# Changes to a nanobody directed at PqqD

The target was the bacterial pyrroloquinoline quinone biosynthesis protein PqqD.

Target sequence: MLKSGQAFLQQRFRKDPDFVYRRIAQECLVVPIRHQVGDLNYIYVLNPVADRIWELLDGQNTVQEIRDRLLAEFKATAQEVEQDLREFLEQLVEIGGIKEA

Starting nanobody, numbered sequentially along the chain: QVQLVESGGGLVQAGGSLRLSCAASGNLVNIINAGWYRQTPGSQRELVATIEAVDNLFAGNTNYVDSVKGRFTISGDNAKNTVYLQMSSLKPEDTAVYYCNLSLRLSRIGWSVVYWGQGTQVTVSS

Co-folded model of the target and the binder:
């Protein structure tokens, strides 16, 4: 569950091992495995910002640390990054791709 | 989630025609494009045709692999959430399992999901 305000910025998340990362032909992919092999024919495609966020979700970085890294690496305002990060993390929690560490 | 179901495959004589359908259901929002691909055993899945979405409608630019230009047409029926591949002047080398896919944008960050159907066999006899 994503918290709000300062509590959100202190949260840490780790990747679920049932989501496998692959880099193929300059595309970064996250593939859910095991739970839906028989019925599941979909993959997630990550753009560079999403790819970087996925990398940083290591169970050790706080949301704030991830935000600060993105601000240093991409052309964006703090408000844009926090909003985008919240939206992306909410989606990842919803699909079971990450969990709070 | 989104489900895709292909239909319309079968056995046809060279020179004949088939229309493949890809019926989409589920939460169909923020569609980027749809496409048809084909695969023979032992080979990688090959792009056949794509159609871009404009405002969630299959009405944008189309693209075709050279080997099917002038013979195949991709189109959509948005009332039915269905993408078609009209195949004419079929050749034995068009024999393959045909798959459709659908790409949806998930967020402003630009990550997306690509859904695939389970495929429909097209067999063109000489």
């Amino acid at each position: 569950m994503l918290k709000s305000g300062q509590a959100f910025l202190q949260q840490r998340f780790r990747k679920d091992p049932d989501f496998v990362y692959r880099r193929i032909a300059q595309e970064c992919l996250v593939v859910p495995i095991r739970h839906q092999v028989g019925d599941l024919n979909y993959i997630y495609v990550l753009n560079p910002v999403a790819d970087r966020i996925w990398e940083l979700l290591d169970g050790q970085n706080t949301v704030q640390e991830i935000r600060d890294r993105l601000l240093a690496e991409f052309k964006a305002t703090a408000q844009e990054v926090e909003q985008d990060l919240r939206e992306f993390l909410e989606q990842l929690v919803e699909i079971g791709g990450i969990k709070e560490a | 989630q989104v489900q895709l179901v292909e239909s319309g495959g079968g056995l046809v004589q060279a020179g004949g025609s088939l229309r493949l359908s890809c019926a989409a259901s589920g939460n169909l929002v923020n569609i980027i494009n749809a496409g048809w691909y084909r695969q023979t055993p032992g080979s990688q899945r090959e792009l056949v045709a794509t159609i871009e979405a404009v405002d969630n409608l299959f009405a944008g630019n189309t693209n075709y692999v050279d080997s099917v230009k002038g013979r195949f047409t991709i189109s959509g029926d948005n009332a039915k959430n269905t993408v078609y591949l009209q195949m004419s002047s079929l050749k034995p080398e068009d024999t393959a399992v045909y798959y459709c896919n659908l790409s949806l944008r998930l967020s402003r960050i630009g990550w997306s999901v690509v859904y695939w159907g389970q495929g429909t066999q097209v067999t063109v006899s000489s």

All structures and binding outcomes here were computed predictions, not laboratory measurements.

## Design 1: Leu106Phe and Arg108Ile

Both changes lay in the binder's CDR3 loop. Leu106 had rested against target Tyr44 and made a backbone hydrogen bond to Gln91, while Arg108 had formed a salt bridge with target Asp84.

The pair was a large predicted loss for binding. No reliable model of the complex emerged, and the starting sequence remained the template, the best design so far. Removing the salt bridge or crowding target Tyr44 could have been responsible.

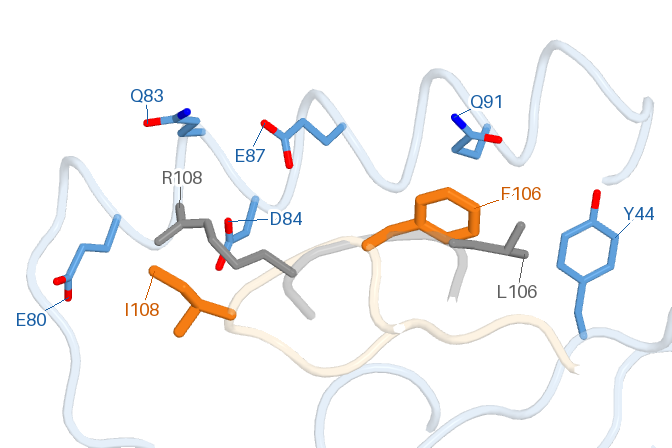
Leu106Phe and Arg108Ile near target Tyr44, Asp84 and Gln91, with old side chains gray, new ones orange and target residues blue. These views use one predicted model apiece and draw its polar contacts as dashes; the text counts only contacts that most of the models share.

## Design 2: Ser112Phe and Val114Leu

In CDR3, Ser112 and Val114 had paired backbone to backbone with Val45 and Ile43 of a target strand, and Val114 had also packed against Ile43.

The changes were predicted to make the nanobody bind far worse. Its placement became uncertain, so the loss could not be traced to either residue.

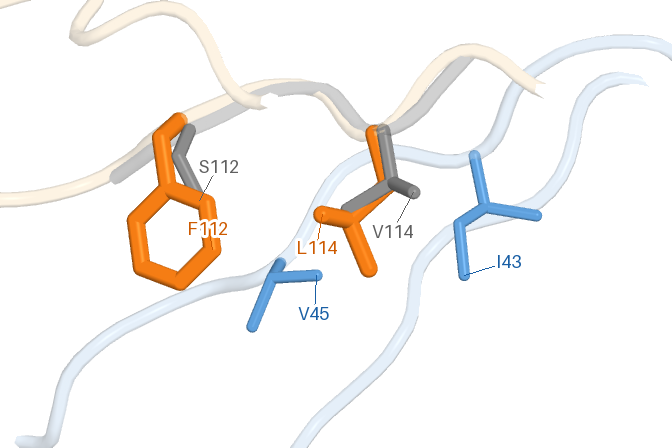
Ser112Phe and Val114Leu beside target Ile43 and Val45.

## Design 3: Gly110Ala and Tyr115Trp

Two CDR3 residues were enlarged. Gly110 had only grazed target Asn47, and Tyr115 had lain against target Tyr42.

The computed outcome for binding was a steep decline. Without a dependable bound structure, there were no new contacts to explain it.

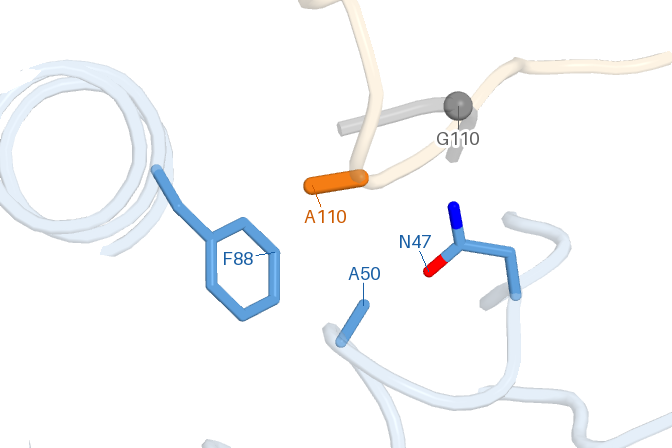
Gly110Ala near target Asn47, Ala50 and Phe88.

## Design 4: Gly110Trp and Tyr115Asn

The same positions changed again. Gly110, at the edge of target Asn47, received an indole ring, and Tyr115, against target Tyr42, became a small amide.

In a word, the prediction was better, and by a wide margin. This design became the template.

The binder shifted. Trp110 settled among target Tyr44, Leu46, Phe88, Gln91, Leu92 and Ile95 and hydrogen-bonded to Gln91, largely taking over the site that binder Trp111 had held. Trp111 now paired with the backbone of target Val45, Asn115 with Asn41, and Ile109 with Asn47. The CDR3 strand had apparently slipped by one residue, which probably let it fill the hydrophobic pocket while pairing more fully with the target backbone. Neither change could be credited alone.

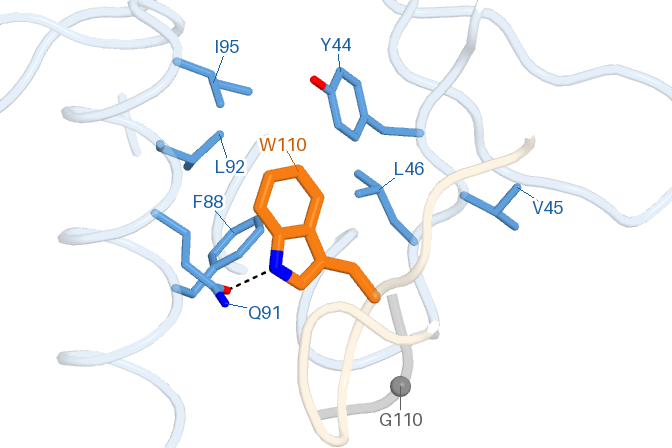
Gly110Trp among target Tyr44, Leu46, Phe88, Gln91, Leu92 and Ile95.

## Design 5: Arg108Leu and Val114Ser

In the new template, Arg108 still formed its salt bridge with target Asp84, while Val114 only brushed target Asn41 and Tyr42.

The model suggested that these changes left affinity much lower than before, and it could not place the binder with confidence. Both designs that traded Arg108 for a hydrophobic residue had fared badly, hinting that the charge mattered, although each carried a second change.

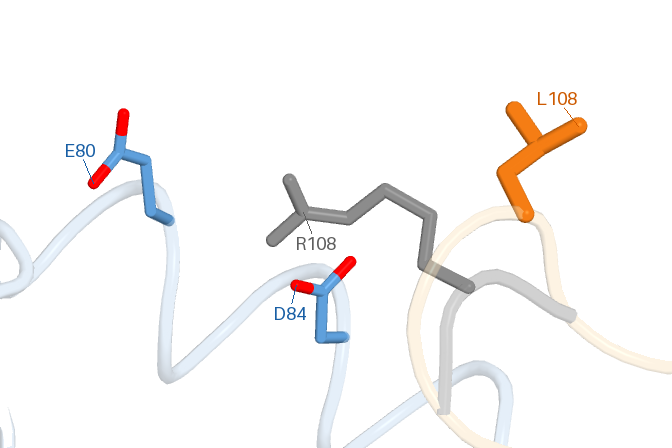
Arg108Leu near target Glu80 and Asp84.

## Design 6: Ile109Tyr and Ser112Asn

Binder Ile109 had paired with the backbone of target Asn47 and nestled against Val49, Ala50, Asp84 and Phe88. Binder Ser112 had touched target Tyr44.

The result was a large predicted regression from the template, with no trustworthy bound arrangement. The recess between the target's helices may have been too tight for tyrosine, but a cost from Asn112 could not be excluded.

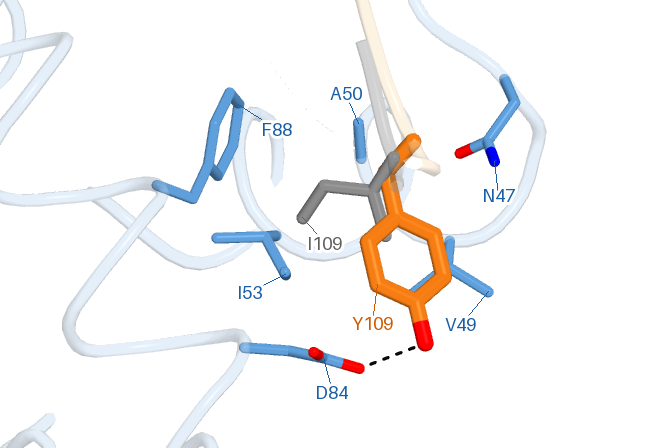
Ile109Tyr among target Asn47, Val49, Ala50, Ile53, Asp84 and Phe88.

## Design 7: Ser107Thr and Val114Leu

Each change added one carbon to CDR3. Ser107 had leaned on target Glu87, and Val114 had made glancing contact with target Asn41 and Tyr42.

Together they were a large loss for predicted binding. The complex was too uncertain to interpret, and the old contacts did not explain so strong a response.

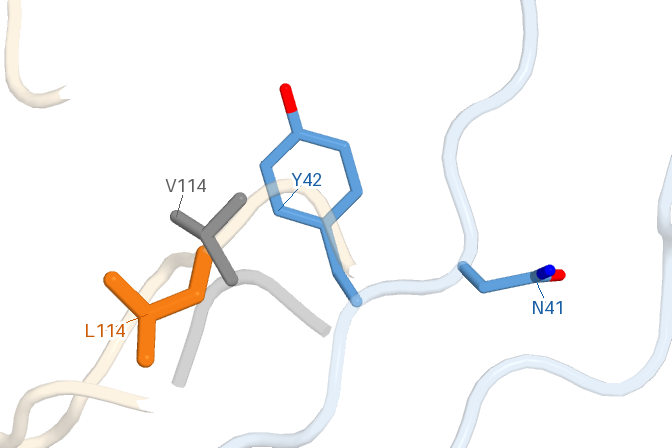
Val114Leu beside target Asn41 and Tyr42.

## Design 8: Val113Ile

Binder Val113, in the paired CDR3 strand, had shared a backbone hydrogen bond with target Ile43.

With isoleucine there, the nanobody was expected to bind about as before, and the template was retained. Ile113 kept the bond and added packing against target Val45. The position seemed to work mainly through its backbone, which either β-branched residue could present.

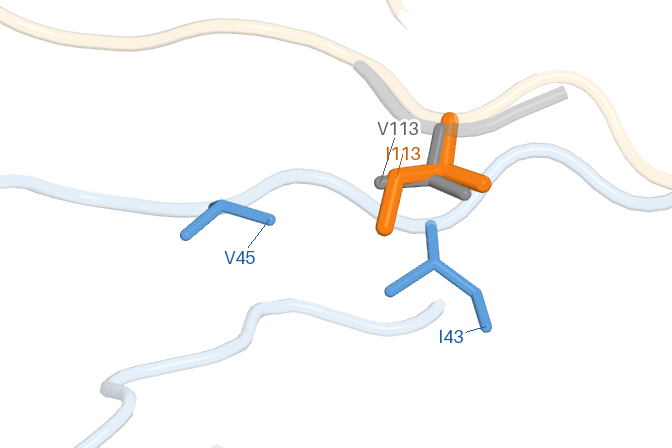
Val113Ile beside target Ile43 and Val45.

## Design 9: Trp110Phe and Asn115Asp

Binder Trp110 had filled the hydrophobic pocket and hydrogen-bonded to target Gln91. Binder Asn115 had packed and paired with target Asn41.

The modelled outcome for binding was a sharp decline, and no well-defined complex was found. Phenylalanine lacked the indole's hydrogen-bond donor and aspartate introduced a negative charge, so either might have been costly.

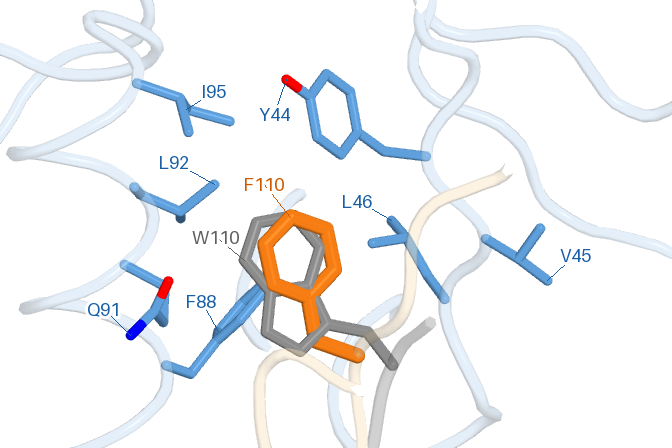
Trp110Phe among target Tyr44, Leu46, Phe88 and Gln91.

## Design 10: Phe58Trp

Phe58, in the binder's CDR2, had made no lasting contact with the target.

Summed up in a word, the predicted effect was better, and Trp58 joined the template. The new residue made no consistent contact either, so the interface offered no explanation for the gain.

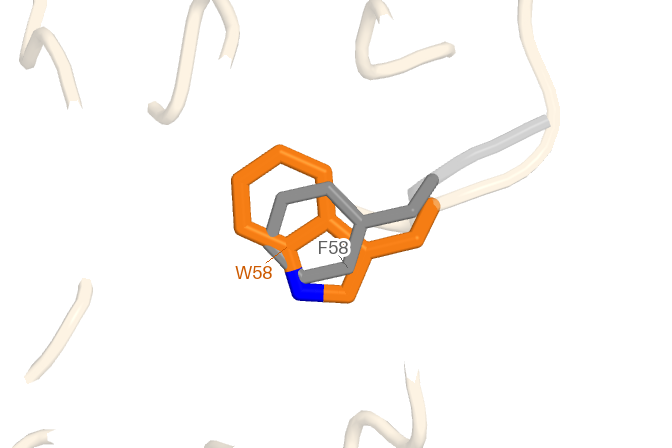
Phe58Trp, with no target residue near enough to be drawn.

## Design 11: Trp111Tyr

Binder Trp111 had lain against target Val45 and paired with its backbone.

The model suggested that tyrosine left affinity about where it was, and the change was not carried forward. Tyr111 preserved both interactions. Outside the pocket, either aromatic ring apparently sufficed.

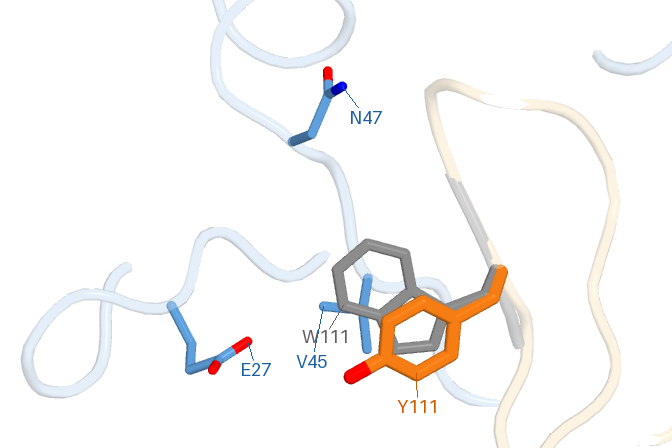
Trp111Tyr near target Glu27, Val45 and Asn47.

## Design 12: Leu104Val and Asn115Tyr

In CDR3, Leu104 had scarcely reached target Tyr42. In the current template, Asn115 had hydrogen-bonded to the backbones of target Leu40 and Asn41 and packed against Asn41 and Ile43.

The pair was a large computed regression from the template. Val104 had no stable contact, and Tyr115 returned to target Tyr42, giving up the hydrogen bonds. The binder shifted, and its Val2 lost a backbone hydrogen bond to target Tyr42. Asparagine had plausibly helped secure this end of the strand, though its effect was not isolated.

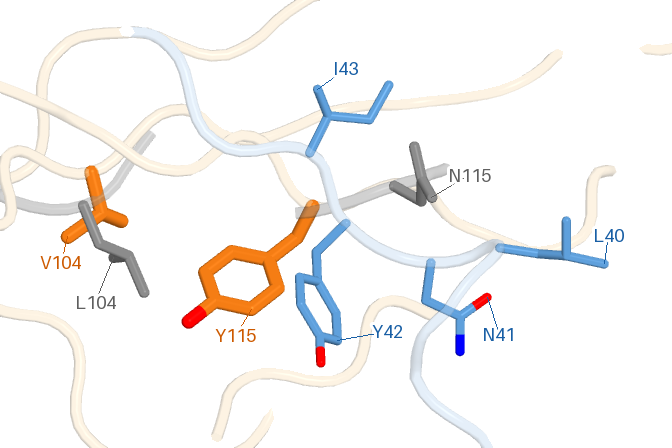
Leu104Val and Asn115Tyr near target Leu40, Asn41, Tyr42 and Ile43.

## Design 13: Trp110Phe

This time binder Trp110, seated in the pocket and bonded to target Gln91, was changed alone.

The change was a large predicted loss for binding. Phe110 touched the same target residues but made no hydrogen bond to Gln91, and binder Leu106 lost its backbone bond to that residue too. An aromatic ring was therefore not enough: the pocket probably favored the indole's NH group, its larger surface or both.

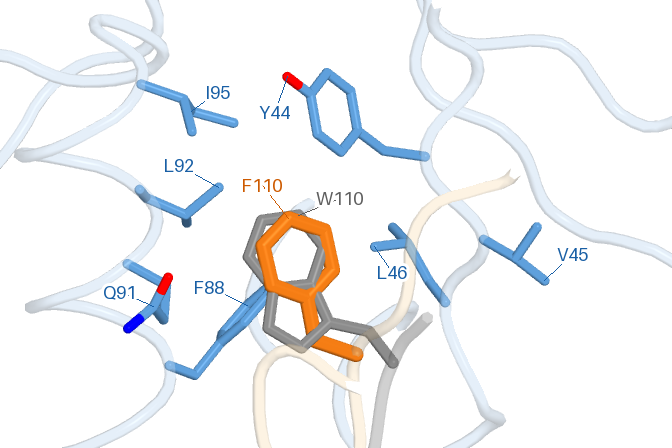
Trp110Phe among target Tyr44, Leu46, Phe88, Gln91, Leu92 and Ile95.

## Design 14: Ile31Leu and Ser112Phe

Ile31, in CDR1, had no persistent contact with the target. Ser112, in CDR3, had rested against target Tyr42 and Tyr44.

The changes were predicted to make the nanobody bind better, and both entered the template. Leu31 likewise lacked a lasting contact, while Phe112 met the same two tyrosines. A phenyl ring probably covered them better than serine had, although Leu31 may have contributed. Ser112Phe had also appeared in the unfavorable second design, but with a different partner change and before the strand slipped.

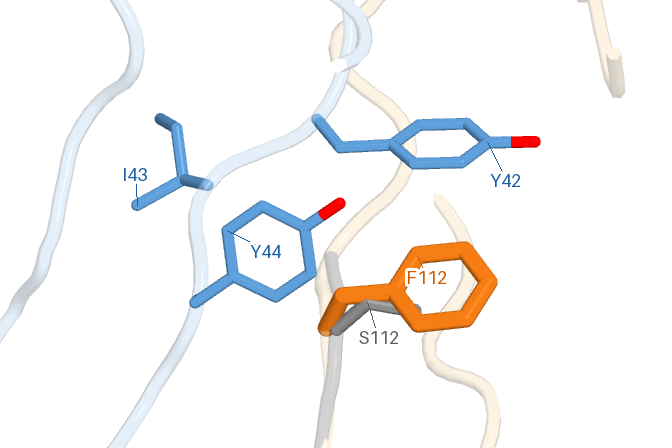
Ser112Phe beside target Tyr42, Ile43 and Tyr44.

## Design 15: Leu106Thr

Binder Leu106 had packed against target Tyr44 and made a backbone hydrogen bond to Gln91.

The one-word verdict on predicted binding was worse, and greatly so. Thr106 kept the hydrogen bond but lost the packing, suggesting that a short, polar side chain could not replace leucine's hydrophobic reach.

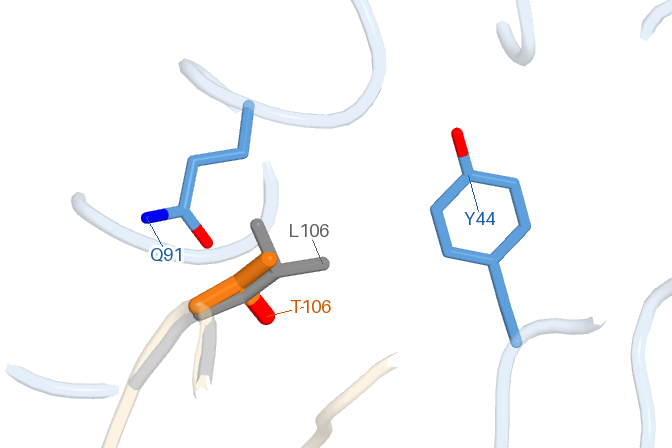
Leu106Thr near target Tyr44 and Gln91.

## Design 16: Ser107Asn and Trp110Leu

Binder Ser107 had contacted target Glu87, and Trp110 had occupied the pocket beside target Gln91.

The design was a major predicted regression from the template, even though Asn107 hydrogen-bonded to target Glu87. The binder shifted: Leu110 moved to the recess at target Val49, Ala50, Asp84 and Phe88, while binder Trp111 returned to target Tyr44 and Leu46. The strand seemed to have slid back toward its starting alignment, perhaps because the pocket preferred the remaining tryptophan to leucine.

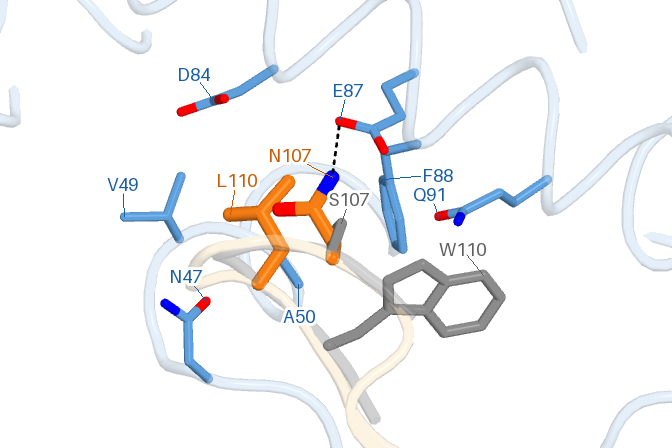
Ser107Asn and Trp110Leu near target Asn47, Val49, Ala50, Asp84, Glu87 and Phe88.

## The final template

Design 14 was the best overall and was predicted to bind far better than the start, with a confidently modelled interface. It carried Ile31Leu, Phe58Trp, Gly110Trp, Ser112Phe and Tyr115Asn.

Final sequence: QVQLVESGGGLVQAGGSLRLSCAASGNLVNLINAGWYRQTPGSQRELVATIEAVDNLWAGNTNYVDSVKGRFTISGDNAKNTVYLQMSSLKPEDTAVYYCNLSLRLSRIWWFVVNWGQGTQVTVSS

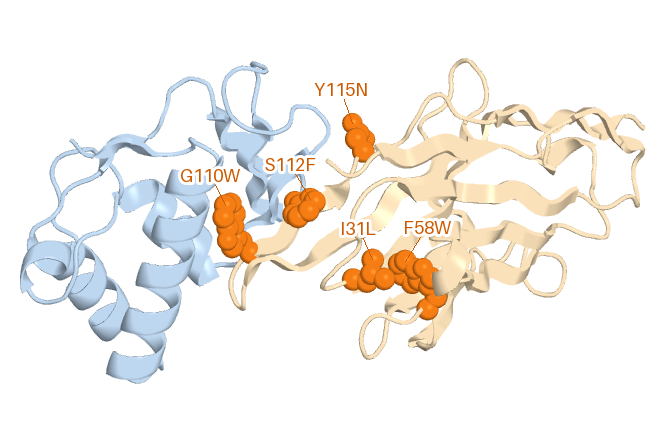
The whole final complex, with the target pale blue, the binder pale orange and side chains that differ from the start as orange spheres.

## What PqqD wanted from a binder

The predictions favored an extended CDR3 whose positions 109, 111, 113 and 115 paired with the backbones of target Asn47, Val45, Ile43 and Asn41. The clearest side-chain preferences were tryptophan at 110, filling the hydrophobic pocket and bonding to target Gln91, and leucine at 106, reaching target Tyr44.

Paired changes gave weaker support for arginine at 108 opposite target Asp84, an aliphatic residue at 109, phenylalanine at 112 against the target's two tyrosines, and a small, neutral amide at 115. Position 111 tolerated tyrosine and position 113 isoleucine, while binder Trp58 was favored for no evident reason.

The predictions argued against smaller residues at 110 or a short polar one at 106 and, less certainly, against removing the charge at 108, enlarging 107 or 109, or replacing Val114. Because the strand could slip, these preferences were tied to the alignment that put Trp110 in the pocket.